# Binder edits against an ER-type signal peptidase from Paenibacillus

## The surface being covered

The binder covers a largely nonpolar face of the target, built from neighbouring strands, the loops that join them and a short stretch of helix. Much of this surface is exposed backbone, so a binder can use hydrogen bonds there as well as greasy contact. The target is the endoplasmic reticulum-type signal peptidase from Paenibacillus, possibly a single domain of it; signal peptidases cut signal peptides from exported proteins.

All structures and outcomes here are computed: each result is a predicted shift in binding, and none has been measured.

Target sequence: MLASKGYVDIPSHGVSMFPLIRTGNICRFEPFSAERLQAGDILLYLSDKGVLVGHRYCRQTRENGRTLFICKGDSQDYDDPPLTSEQLLGRLVSIRKGRVELRADGLLLAGWGKIIIRLPLLSTGIHWYLRAARKLRGMKAVT

Starting binder, a minibinder of 86 residues: SREERLAAILIVYAVLRNSFDVSDEFAERVERYIRRRFGLRDRAEFDRELERLGLPPSRRPDDPDGRAAVEAYAARYGVSPEGFRN

Computed backbone of the complex, before any changes:
């Protein structure tokens, strides 16, 4: 007896979740219950501008009696705009890197999630590494 | 505006449905979320809103022309057909 939970497998692009999620990694997201959301989970959400974003959930906040969710990219030194529960589409369950699959509840991904949230200087360091790397390449890339 | 927000989220739905490997169950959950948020009472109303934008209906045969139309709409409205932004 198997019950389907639903899923989407969707590739990533960009650098805001570097180094763990990189361009071309295929990420599986599944529905989730907001009550079971934990700091460090990675959420697929729809931004106010209609863009699909996959960033790390950091915390909840309240504004005028409404619960809002705060996410951030691992390589960003700033938070995303606050999100309502309706904007949250799914929670990461795995990352496929070619023939390797990393589970979100595995030691590597779960451990990184706890570390990156608690040590914000890591995000700052990653941010500046990526800026420096882009500047040294000096490229006007068309992607 | 409410009309712009609905159009944007319907384009995202169409991209998810037509460009990626999504289960029927996940797609139906996204459809129900959109219906609830924007006051669309049933699938017929949801499909009429998709049709108004020139997007494939929620239940469709595999159609390369529909996929191309969705990708063109996604590019016009800034939704990435290549996946999610990280």
């Amino acid at each position: 007896m198997l019950a389907s939970k639903g899923y989407v497998d969707i590739p990533s692009h960009g650098v805001s979740m570097f180094p763990l999620i990189r361009t071309g990694n295929i990420c599986r997201f599944e529905p989730f219950s907001a009550e079971r959301l934990q700091a460090g989970d990675i959420l697929l959400y729809l931004s106010d501008k209609g863009v699909l974003v996959g960033h790390r959930y950091c915390r909840q906040t309240r504004e005028n009696g409404r619960t809002l969710f705060i996410c951030k990219g691992d390589s960003q030194d700033y938070d995303d705009p606050p999100l309502t529960s309706e904007q949250l589409l799914g929670r990461l369950v795995s990352i496929r890197k070619g023939r390797v699959e990393l589970r979100a509840d595995g030691l590597l991904l779960a451990g990184w999630g706890k570390i990156i949230i608690r040590l914000p200087l890591l995000s700052t360091g990653i941010h500046w590494y990526l800026r420096a790397a882009r500047k040294l390449r000096g490229m006007k890339a068309v992607t | 505006s409410r009309e712009e927000r609905l159009a944007a989220i319907l384009i995202v739905y169409a991209v998810l449905r037509n460009s990626f490997d999504v289960s029927d169950e996940f797609a139906e959950r996204v459809e129900r979320y959109i219906r609830r948020r924007f006051g669309l009472r049933d699938r017929a109303e949801f499909d009429r809103e998709l049709e108004r934008l020139g997007l494939p209906p929620s239940r469709r045969p595999d159609d390369p022309d529909g996929r191309a139309a969705v990708e063109a709409y996604a590019a016009r409205y800034g939704v990435s057909p290549e996946g999610f932004r990280n």

On the target, the strand from Val8 to Ser12 runs into a loop from His13 to Met17. Beside it lie Leu44, Leu46 and the stretch from Ser47 to His55, with Pro31, Glu86 and Leu89 towards another edge. The starting binder meets this surface with its first two helices, the loop between them and its C-terminal tail. Each mutant below is compared with the parent sequence, meaning the best design so far.

## Phe84→Tyr + Arg85→Gly

Both residues sit in the binder's C-terminal tail. Phe84 lies against target Ile10, Pro11, Ser12, Cys27, Phe29, Leu44, Leu52 and Gly54, and its backbone bonds with that of Pro11 and His13. Arg85 rests on target Val51 and pairs through its backbone with Leu52 and Gly54.

Adding Phe84→Tyr + Arg85→Gly to the binder should make binding weaker, so the parent sequence stays. Tyr84 keeps only marginal contact with target Ile10, Pro11 and Leu52, and Gly85 has little more than a brush with Leu52 and Gly54. A likely reason is that tyrosine's hydroxyl suits this nonpolar setting poorly, though the loss of the arginine side chain is not separated from it.

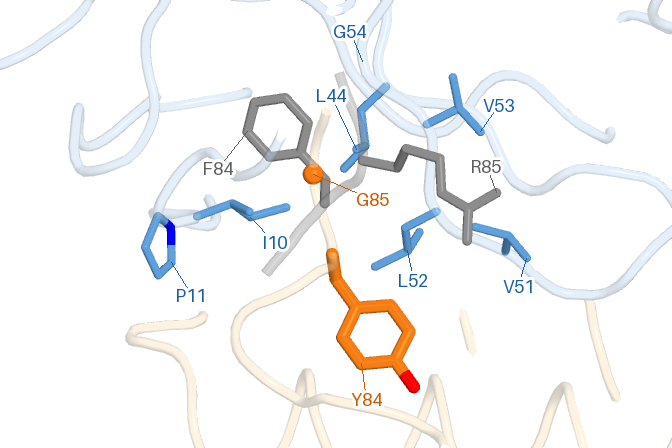
Close-up of Phe84→Tyr and Arg85→Gly near target Ile10, Pro11, Leu44, Val51 and Leu52, with the old side chains gray, the new ones orange and the target's residues blue. Each close-up shows one of several predicted models, with close polar atoms joined by dashes; some don't hold up in repeat predictions, and the text doesn't count them.

## Ser23→Gln + Ser80→Ile

Ser23, in the loop between the binder's first two helices, touches target Gly6 and Tyr7. Both its side chain and its backbone hydrogen-bond to the backbone of Tyr7. Ser80 has no lasting contact with the target.

The Ser23→Gln + Ser80→Ile variant looks like a much worse binder than the parent sequence in the predictions, and it is not carried forward. The model gives no trustworthy placement, so new contacts cannot be read. Glutamine is much larger than serine and may not fit so close to the target, but the two edits are not tested apart.

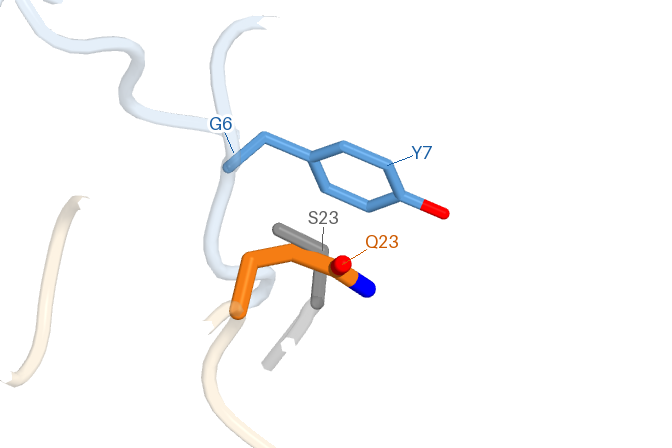
Close-up of Ser23→Gln beside target Gly6 and Tyr7.

## Ile9→Tyr + Tyr33→Leu

Ile9, on the first helix, rests on target Leu46. Tyr33, on the second, lies against target Glu86 and hydrogen-bonds to its backbone.

The effect of Ile9→Tyr + Tyr33→Leu on predicted binding is positive, and this mutant becomes the parent sequence. Tyr9 keeps Leu46, adds Gly50 and hydrogen-bonds through its side chain to the backbone of target Ser47 and Asp48. Leu33 gives up the bond to Glu86 but touches both Glu86 and Gln87. The new polar contacts of Tyr9 may help, although the pair is only seen together.

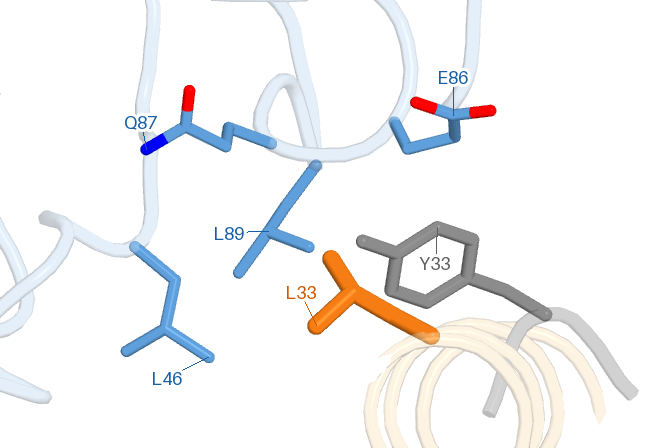
Close-up of Tyr33→Leu near target Leu46, Glu86, Gln87 and Leu89.

## Ala8→Arg + Tyr9→Phe

Ala8 makes only slight contact with target Lys49 and Gly50. Next to it, Tyr9 has the contacts just described: Leu46, Gly50 and the backbone of Ser47 and Asp48.

Following Ala8→Arg + Tyr9→Phe, this binder is predicted to bind the target more strongly, and it becomes the parent sequence. Arg8 hydrogen-bonds to the backbone of target Lys49 and Gly50. Phe9 loses tyrosine's hydrogen bonds but still covers Leu46 and Gly50, and now touches Asp48. Elsewhere, binder Arg37 gains a hydrogen bond to the backbone of Asp48. The long, polar arginine probably makes better use of the exposed backbone than alanine can, though its share of the gain is not isolated.

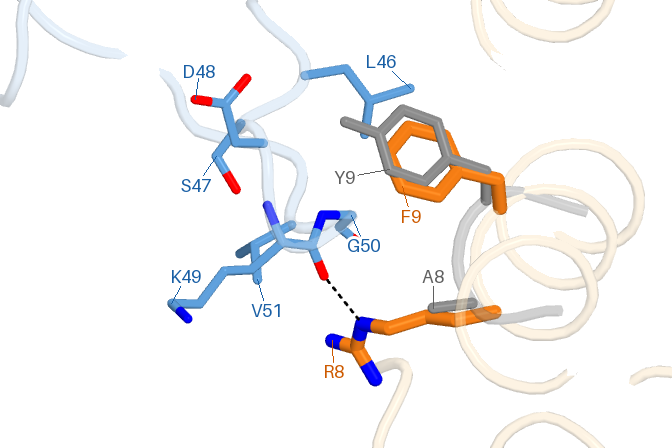
Close-up of Ala8→Arg and Tyr9→Phe near target Leu46, Ser47, Asp48, Lys49 and Gly50.

## Arg5→Gln + Phe26→Ile + Phe84→Glu

Arg5, on the first helix, hydrogen-bonds to the backbone of target Asp48. Phe26, on the second, lies among target Tyr7, Val8, Pro31, Leu44, Leu89 and Gly90. Phe84 holds the nonpolar contacts and backbone bonds described above.

Evaluated Arg5→Gln + Phe26→Ile + Phe84→Glu. This binder is predicted to bind far more weakly than the parent sequence, which stays. The binder shifts on the target, Gln5 and Glu84 lose their lasting contacts, and Ile26 keeps only Pro31. Placing a charged glutamate where phenylalanine met a nonpolar surface is a plausible cause, but three edits change at once.

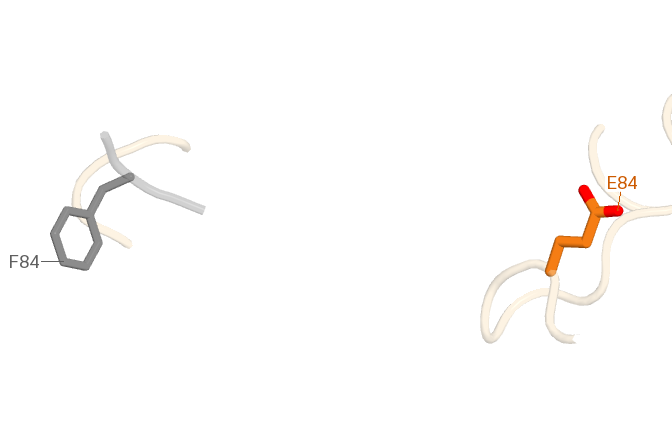
Close-up of Phe84→Glu, with the old binder laid onto the new pose and no target residue close enough to be drawn.

## Arg8→Tyr + Phe20→Met + Phe26→Leu

Arg8 bonds to the backbone of target Lys49 and Gly50. Phe20, in the loop after the first helix, rests on target Ile10 and Pro11. Phe26 keeps its wide set of contacts, from Tyr7 to Gly90.

Introducing Arg8→Tyr + Phe20→Met + Phe26→Leu is predicted to lower binding to the target by a large margin, and the parent sequence stays. The modelled placement is too uncertain to say what the new side chains touch. Two aromatic rings are lost from the nonpolar contact area, which may matter, but the damage cannot be assigned to one position.

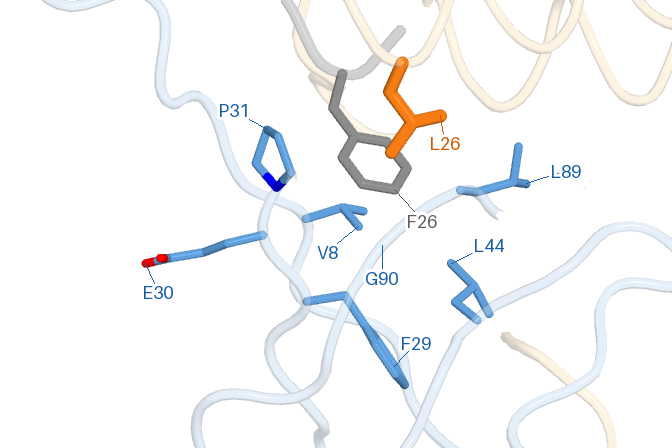
Close-up of Phe26→Leu near target Val8, Phe29, Pro31, Leu44 and Leu89.

## Phe20→Tyr + Asp21→Trp + Arg85→Phe

Phe20 rests on target Ile10 and Pro11. Asp21 beside it hydrogen-bonds to target Tyr7 and pairs backbone to backbone with Asp9, even though the two aspartates carry like charges. Arg85 covers Val51 and pairs with the backbone of Leu52 and Gly54.

Adding Phe20→Tyr + Asp21→Trp + Arg85→Phe to the binder should make binding weaker, by prediction, and the edits are dropped. Tyr20 keeps both of its predecessor's contacts. Trp21 keeps the backbone pairing with Asp9 but loses Tyr7, while Phe85 retains only the backbone bond to Leu52. Losing the polar partner for Tyr7 is one likely cost.

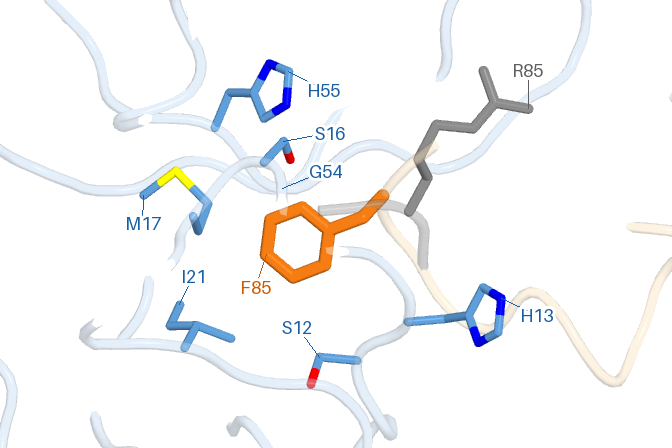
Close-up of Arg85→Phe near target Ser12, His13, Ser16, Met17 and Gly54.

## Leu16→Gln + Asp21→His + Phe26→Met

Leu16, on the first helix, rests on target Leu52. Asp21 holds Tyr7 and Asp9 as before, and Phe26 keeps its broad nonpolar contacts.

The Leu16→Gln + Asp21→His + Phe26→Met variant looks like a worse binder than the parent sequence in the predictions, and it goes no further. Gln16 has no lasting contact. His21 keeps only the backbone pairing with Asp9. Met26 still reaches Tyr7, Val8, Glu30, Pro31 and Leu89, but not Leu44 or Gly90. Polar glutamine is probably a poor partner for Leu52, though the other two edits may contribute as much.

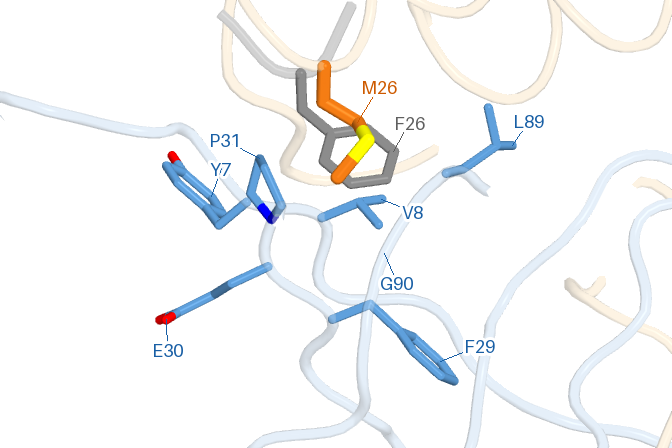
Close-up of Phe26→Met near target Tyr7, Val8, Glu30, Pro31 and Leu89.

## Phe9→Tyr + Tyr73→Gln + Glu82→Asp

Phe9 lies against target Leu46, Asp48 and Gly50. Tyr73, on the last helix, has no lasting target contact. Glu82, in the C-terminal tail, hydrogen-bonds to target His13.

The effect of Phe9→Tyr + Tyr73→Gln + Glu82→Asp on predicted binding is positive, and this becomes the parent sequence. Tyr9 keeps Leu46 and Gly50 and bonds to the backbone of Ser47. Asp82 now lies against His13 and bonds to it through its own backbone. Gln73 still touches nothing on the target. Arg8 and Arg37 each lose a hydrogen bond, so the contacts are mixed and do not clearly explain the gain.

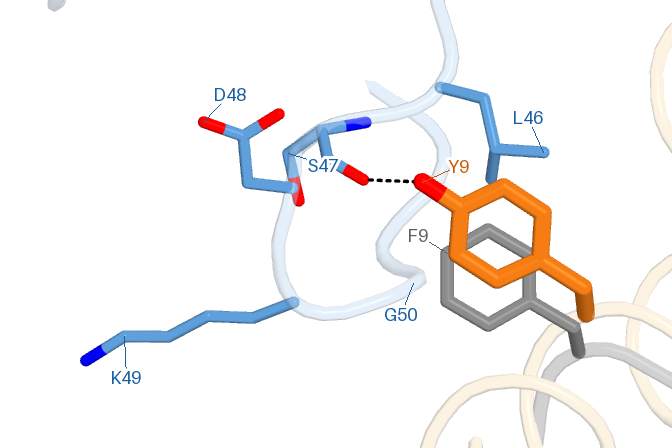
Close-up of Phe9→Tyr near target Leu46, Ser47, Asp48, Lys49 and Gly50.

## Arg8→Lys + Phe20→Ile

In this parent sequence Arg8 has only slight contact with target Lys49 and Gly50. Phe20 still rests on Ile10 and Pro11.

Following Arg8→Lys + Phe20→Ile, this binder is predicted to bind the target about as strongly as before, so the parent sequence stays. Lys8 has the same slight contacts. Ile20 keeps Ile10 but gives up Pro11. Both swaps preserve character, one positive charge for another and one nonpolar side chain for another, which may be why so little changes.

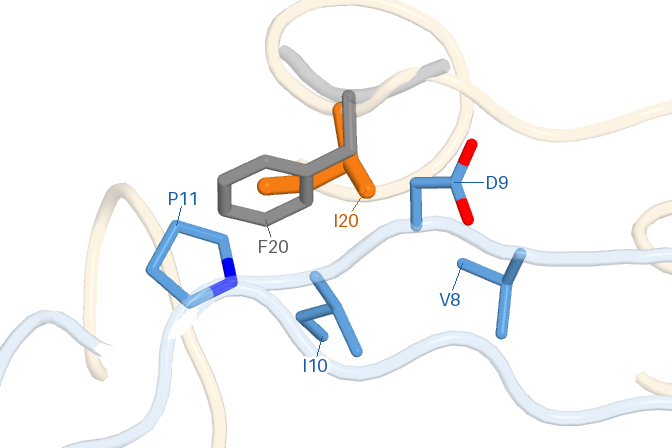
Close-up of Phe20→Ile near target Val8, Asp9, Ile10 and Pro11.

## Gly83→Leu + Asn86→Trp

Gly83 sits close to target Ile10, Pro11 and His13 with little real contact. Asn86, the last residue, hydrogen-bonds through its side chain to target Ser12 and to the backbone from Gly14 to Met17. Its own backbone bonds with His13 and Ser16.

Evaluated Gly83→Leu + Asn86→Trp. This binder is predicted to bind more weakly than the parent sequence, which is kept. Leu83 reaches Leu52, but Trp86 retains only contact with Gly14 and a backbone bond to Ser16. Phe84 next door also loses its hold on Pro11. Bulky tryptophan probably cannot replace asparagine's many polar contacts, though Leu83 may add to the disturbance.

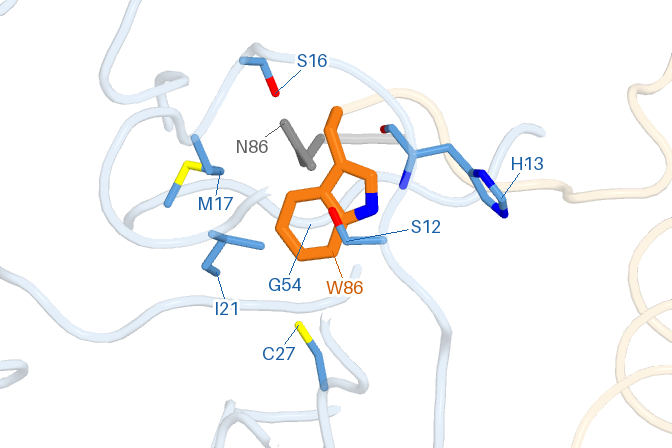
Close-up of Asn86→Trp near target Ser12, His13, Ser16, Met17 and Gly54.

## Asp21→Leu + Asp82→Val

Asp21 bonds to target Tyr7 and pairs with the backbone of Asp9. Asp82 lies against target His13 and bonds to it through its backbone.

Introducing Asp21→Leu + Asp82→Val is predicted to lower binding to the target, and neither edit is kept. Leu21 still touches Tyr7 and Asp9 and keeps the backbone pairing, but the side-chain bond to Tyr7 is gone. Val82 has only slight contact with Pro11 and His13. Removing the like charge near Asp9 brings no visible benefit, perhaps because the polar link to Tyr7 goes with it.

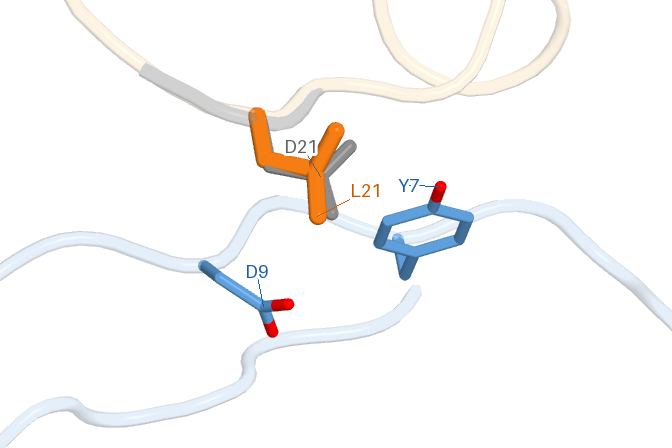
Close-up of Asp21→Leu beside target Tyr7 and Asp9.

## Leu33→Phe + Gln73→Phe

Leu33 rests on target Glu86 and Leu89. Gln73 lies away from the target.

Adding Leu33→Phe + Gln73→Phe to the binder should make binding weaker, according to the model, and the parent sequence stays. Phe33 touches Leu46, Glu86 and Gln87 but loses Leu89, and Phe73 still makes no target contact. Arg29 loses its bond to the backbone of Leu89, and Asp82 loses His13. The larger ring at 33 may crowd its neighbours, but an effect of Phe73 within the binder cannot be excluded.

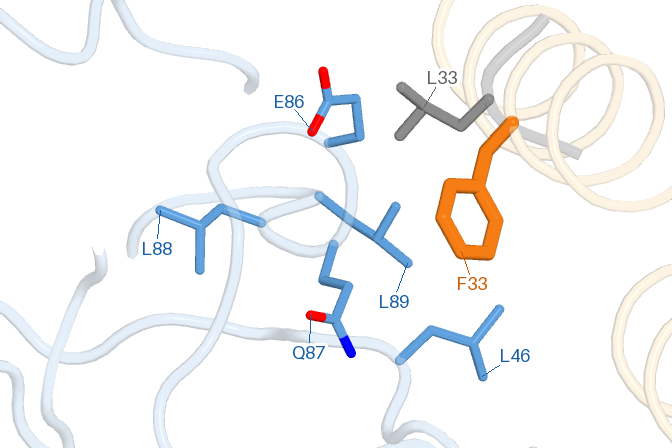
Close-up of Leu33→Phe near target Leu46, Glu86, Gln87, Leu88 and Leu89.

## Tyr9→Ile + Asp82→Ser + Asn86→Thr

Tyr9 covers target Leu46 and Gly50 and bonds to the backbone of Ser47. Asp82 meets His13, and Asn86 holds its network from Ser12 to Met17.

The Tyr9→Ile + Asp82→Ser + Asn86→Thr variant looks like a better binder than the parent sequence in the predictions, and it takes over that role. Ile9 keeps only Leu46. Ser82 keeps both the contact and the backbone bond with His13. Thr86 bonds through its side chain to the backbone from His13 to Ser16, keeps its own backbone bonds to His13 and Ser16, and touches Ser16 and Met17. Threonine, small and still polar, appears to suit this loop, though the gain belongs to the three edits together.

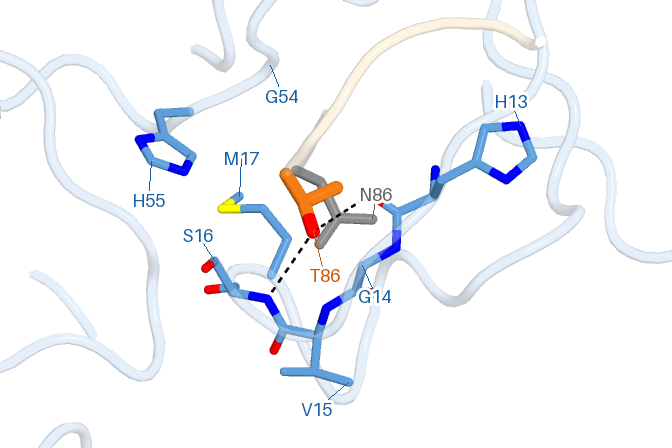
Close-up of Asn86→Thr near target His13, Gly14, Val15, Ser16 and Met17.

## Phe26→Val + Arg36→Met + Gly83→Glu

Phe26 now touches target Gly6, Tyr7, Val8, Glu30, Pro31, Leu89 and Gly90. Arg36, further along the same helix, lies against Glu86. Gly83 has slight contact with Ile10, Pro11 and His13.

The effect of Phe26→Val + Arg36→Met + Gly83→Glu on predicted binding is strongly negative, and the parent sequence stays. No reliable placement comes out of the model, so the new contacts are unknown. Valine is too small to cover everything phenylalanine did, a likely part of the loss, but the other two edits may share it.

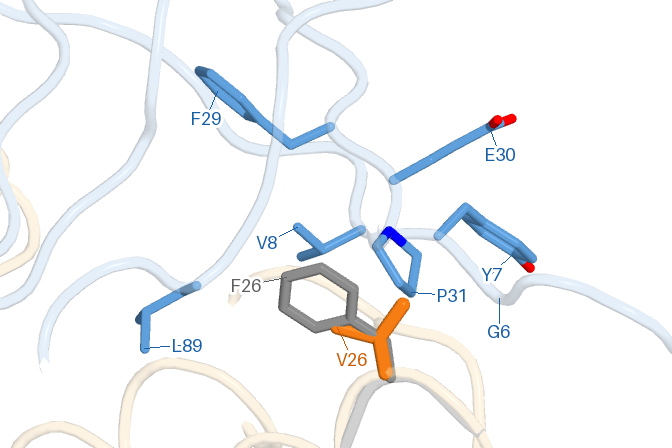
Close-up of Phe26→Val, laid onto the earlier design's pose, near target Gly6, Tyr7, Val8, Pro31 and Leu89.

## Leu16→Glu + Val22→Asp + Glu25→Arg

Leu16 has light contact with target Val8, Ile10 and Leu52. Val22, in the loop, rests on Val8, and Glu25, at the start of the second helix, sits loosely near Ser4, Lys5 and Gly6.

Following Leu16→Glu + Val22→Asp + Glu25→Arg, this binder is predicted to bind the target far more weakly, and the edits are dropped. Glu16 lies against Leu52, Asp22 moves to Lys5 and Arg25 reaches Pro31. Meanwhile Arg8 loses its bond to the backbone of Lys49, and Asp21 loses Tyr7. Charged side chains in place of Leu16 and Val22 probably suit the nonpolar surface badly, even with Lys5 nearby to attract Asp22.

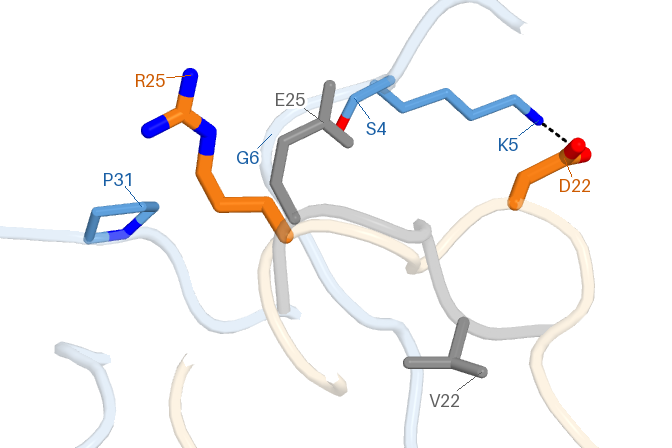
Close-up of Val22→Asp and Glu25→Arg near target Ser4, Lys5, Gly6 and Pro31, with the old binder laid onto the new pose.

## The best design

The best design is the Tyr9→Ile + Asp82→Ser + Asn86→Thr mutant, predicted to bind far better than the start. Compared with the starting binder it carries Arg8, Leu33, Gln73, Ser82 and Thr86; position 9 is isoleucine again.

Final binder: SREERLARILIVYAVLRNSFDVSDEFAERVERLIRRRFGLRDRAEFDRELERLGLPPSRRPDDPDGRAAVEAQAARYGVSPSGFRT

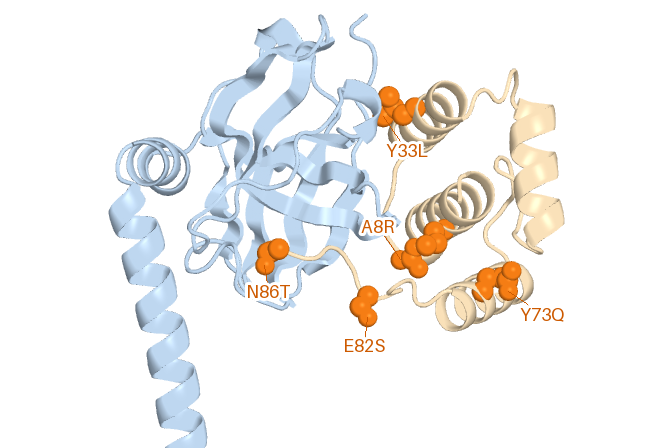
The whole final complex, with the target pale blue, the binder pale orange and the side chains that differ from the start shown as orange spheres.

## What this target wants from a binder

The predictions favor a phenylalanine at binder positions 26 and 84, where it meets the target's nonpolar surface. Every replacement tried at either position comes with a loss, though always alongside other edits. Position 20 is more forgiving: isoleucine is tolerated there. Leucine at 16 and valine at 22 also look worth keeping, and polar or charged side chains are best avoided at both.

Polar contacts matter where the target offers backbone or a polar side chain. Asp21 answers Tyr7, and tryptophan, histidine and leucine all accompany weaker predicted binding. Ser23 should probably stay small. At the C-terminus, a compact polar residue such as asparagine or threonine suits the loop from His13 to Met17, while tryptophan does not appear to. Serine or aspartate at 82 keeps contact with His13; valine mostly gives it up. Arg85 is better left alone than changed to glycine or phenylalanine.

On the helices, a long, positively charged residue at 8 is favored, with arginine and lysine about equal in the one comparison. Position 9 accepts isoleucine, tyrosine or phenylalanine over Leu46, with no clear ranking. Leucine looks better than phenylalanine at 33.

Since most edits were tested in groups, these are preferences to check one position at a time, not settled rules.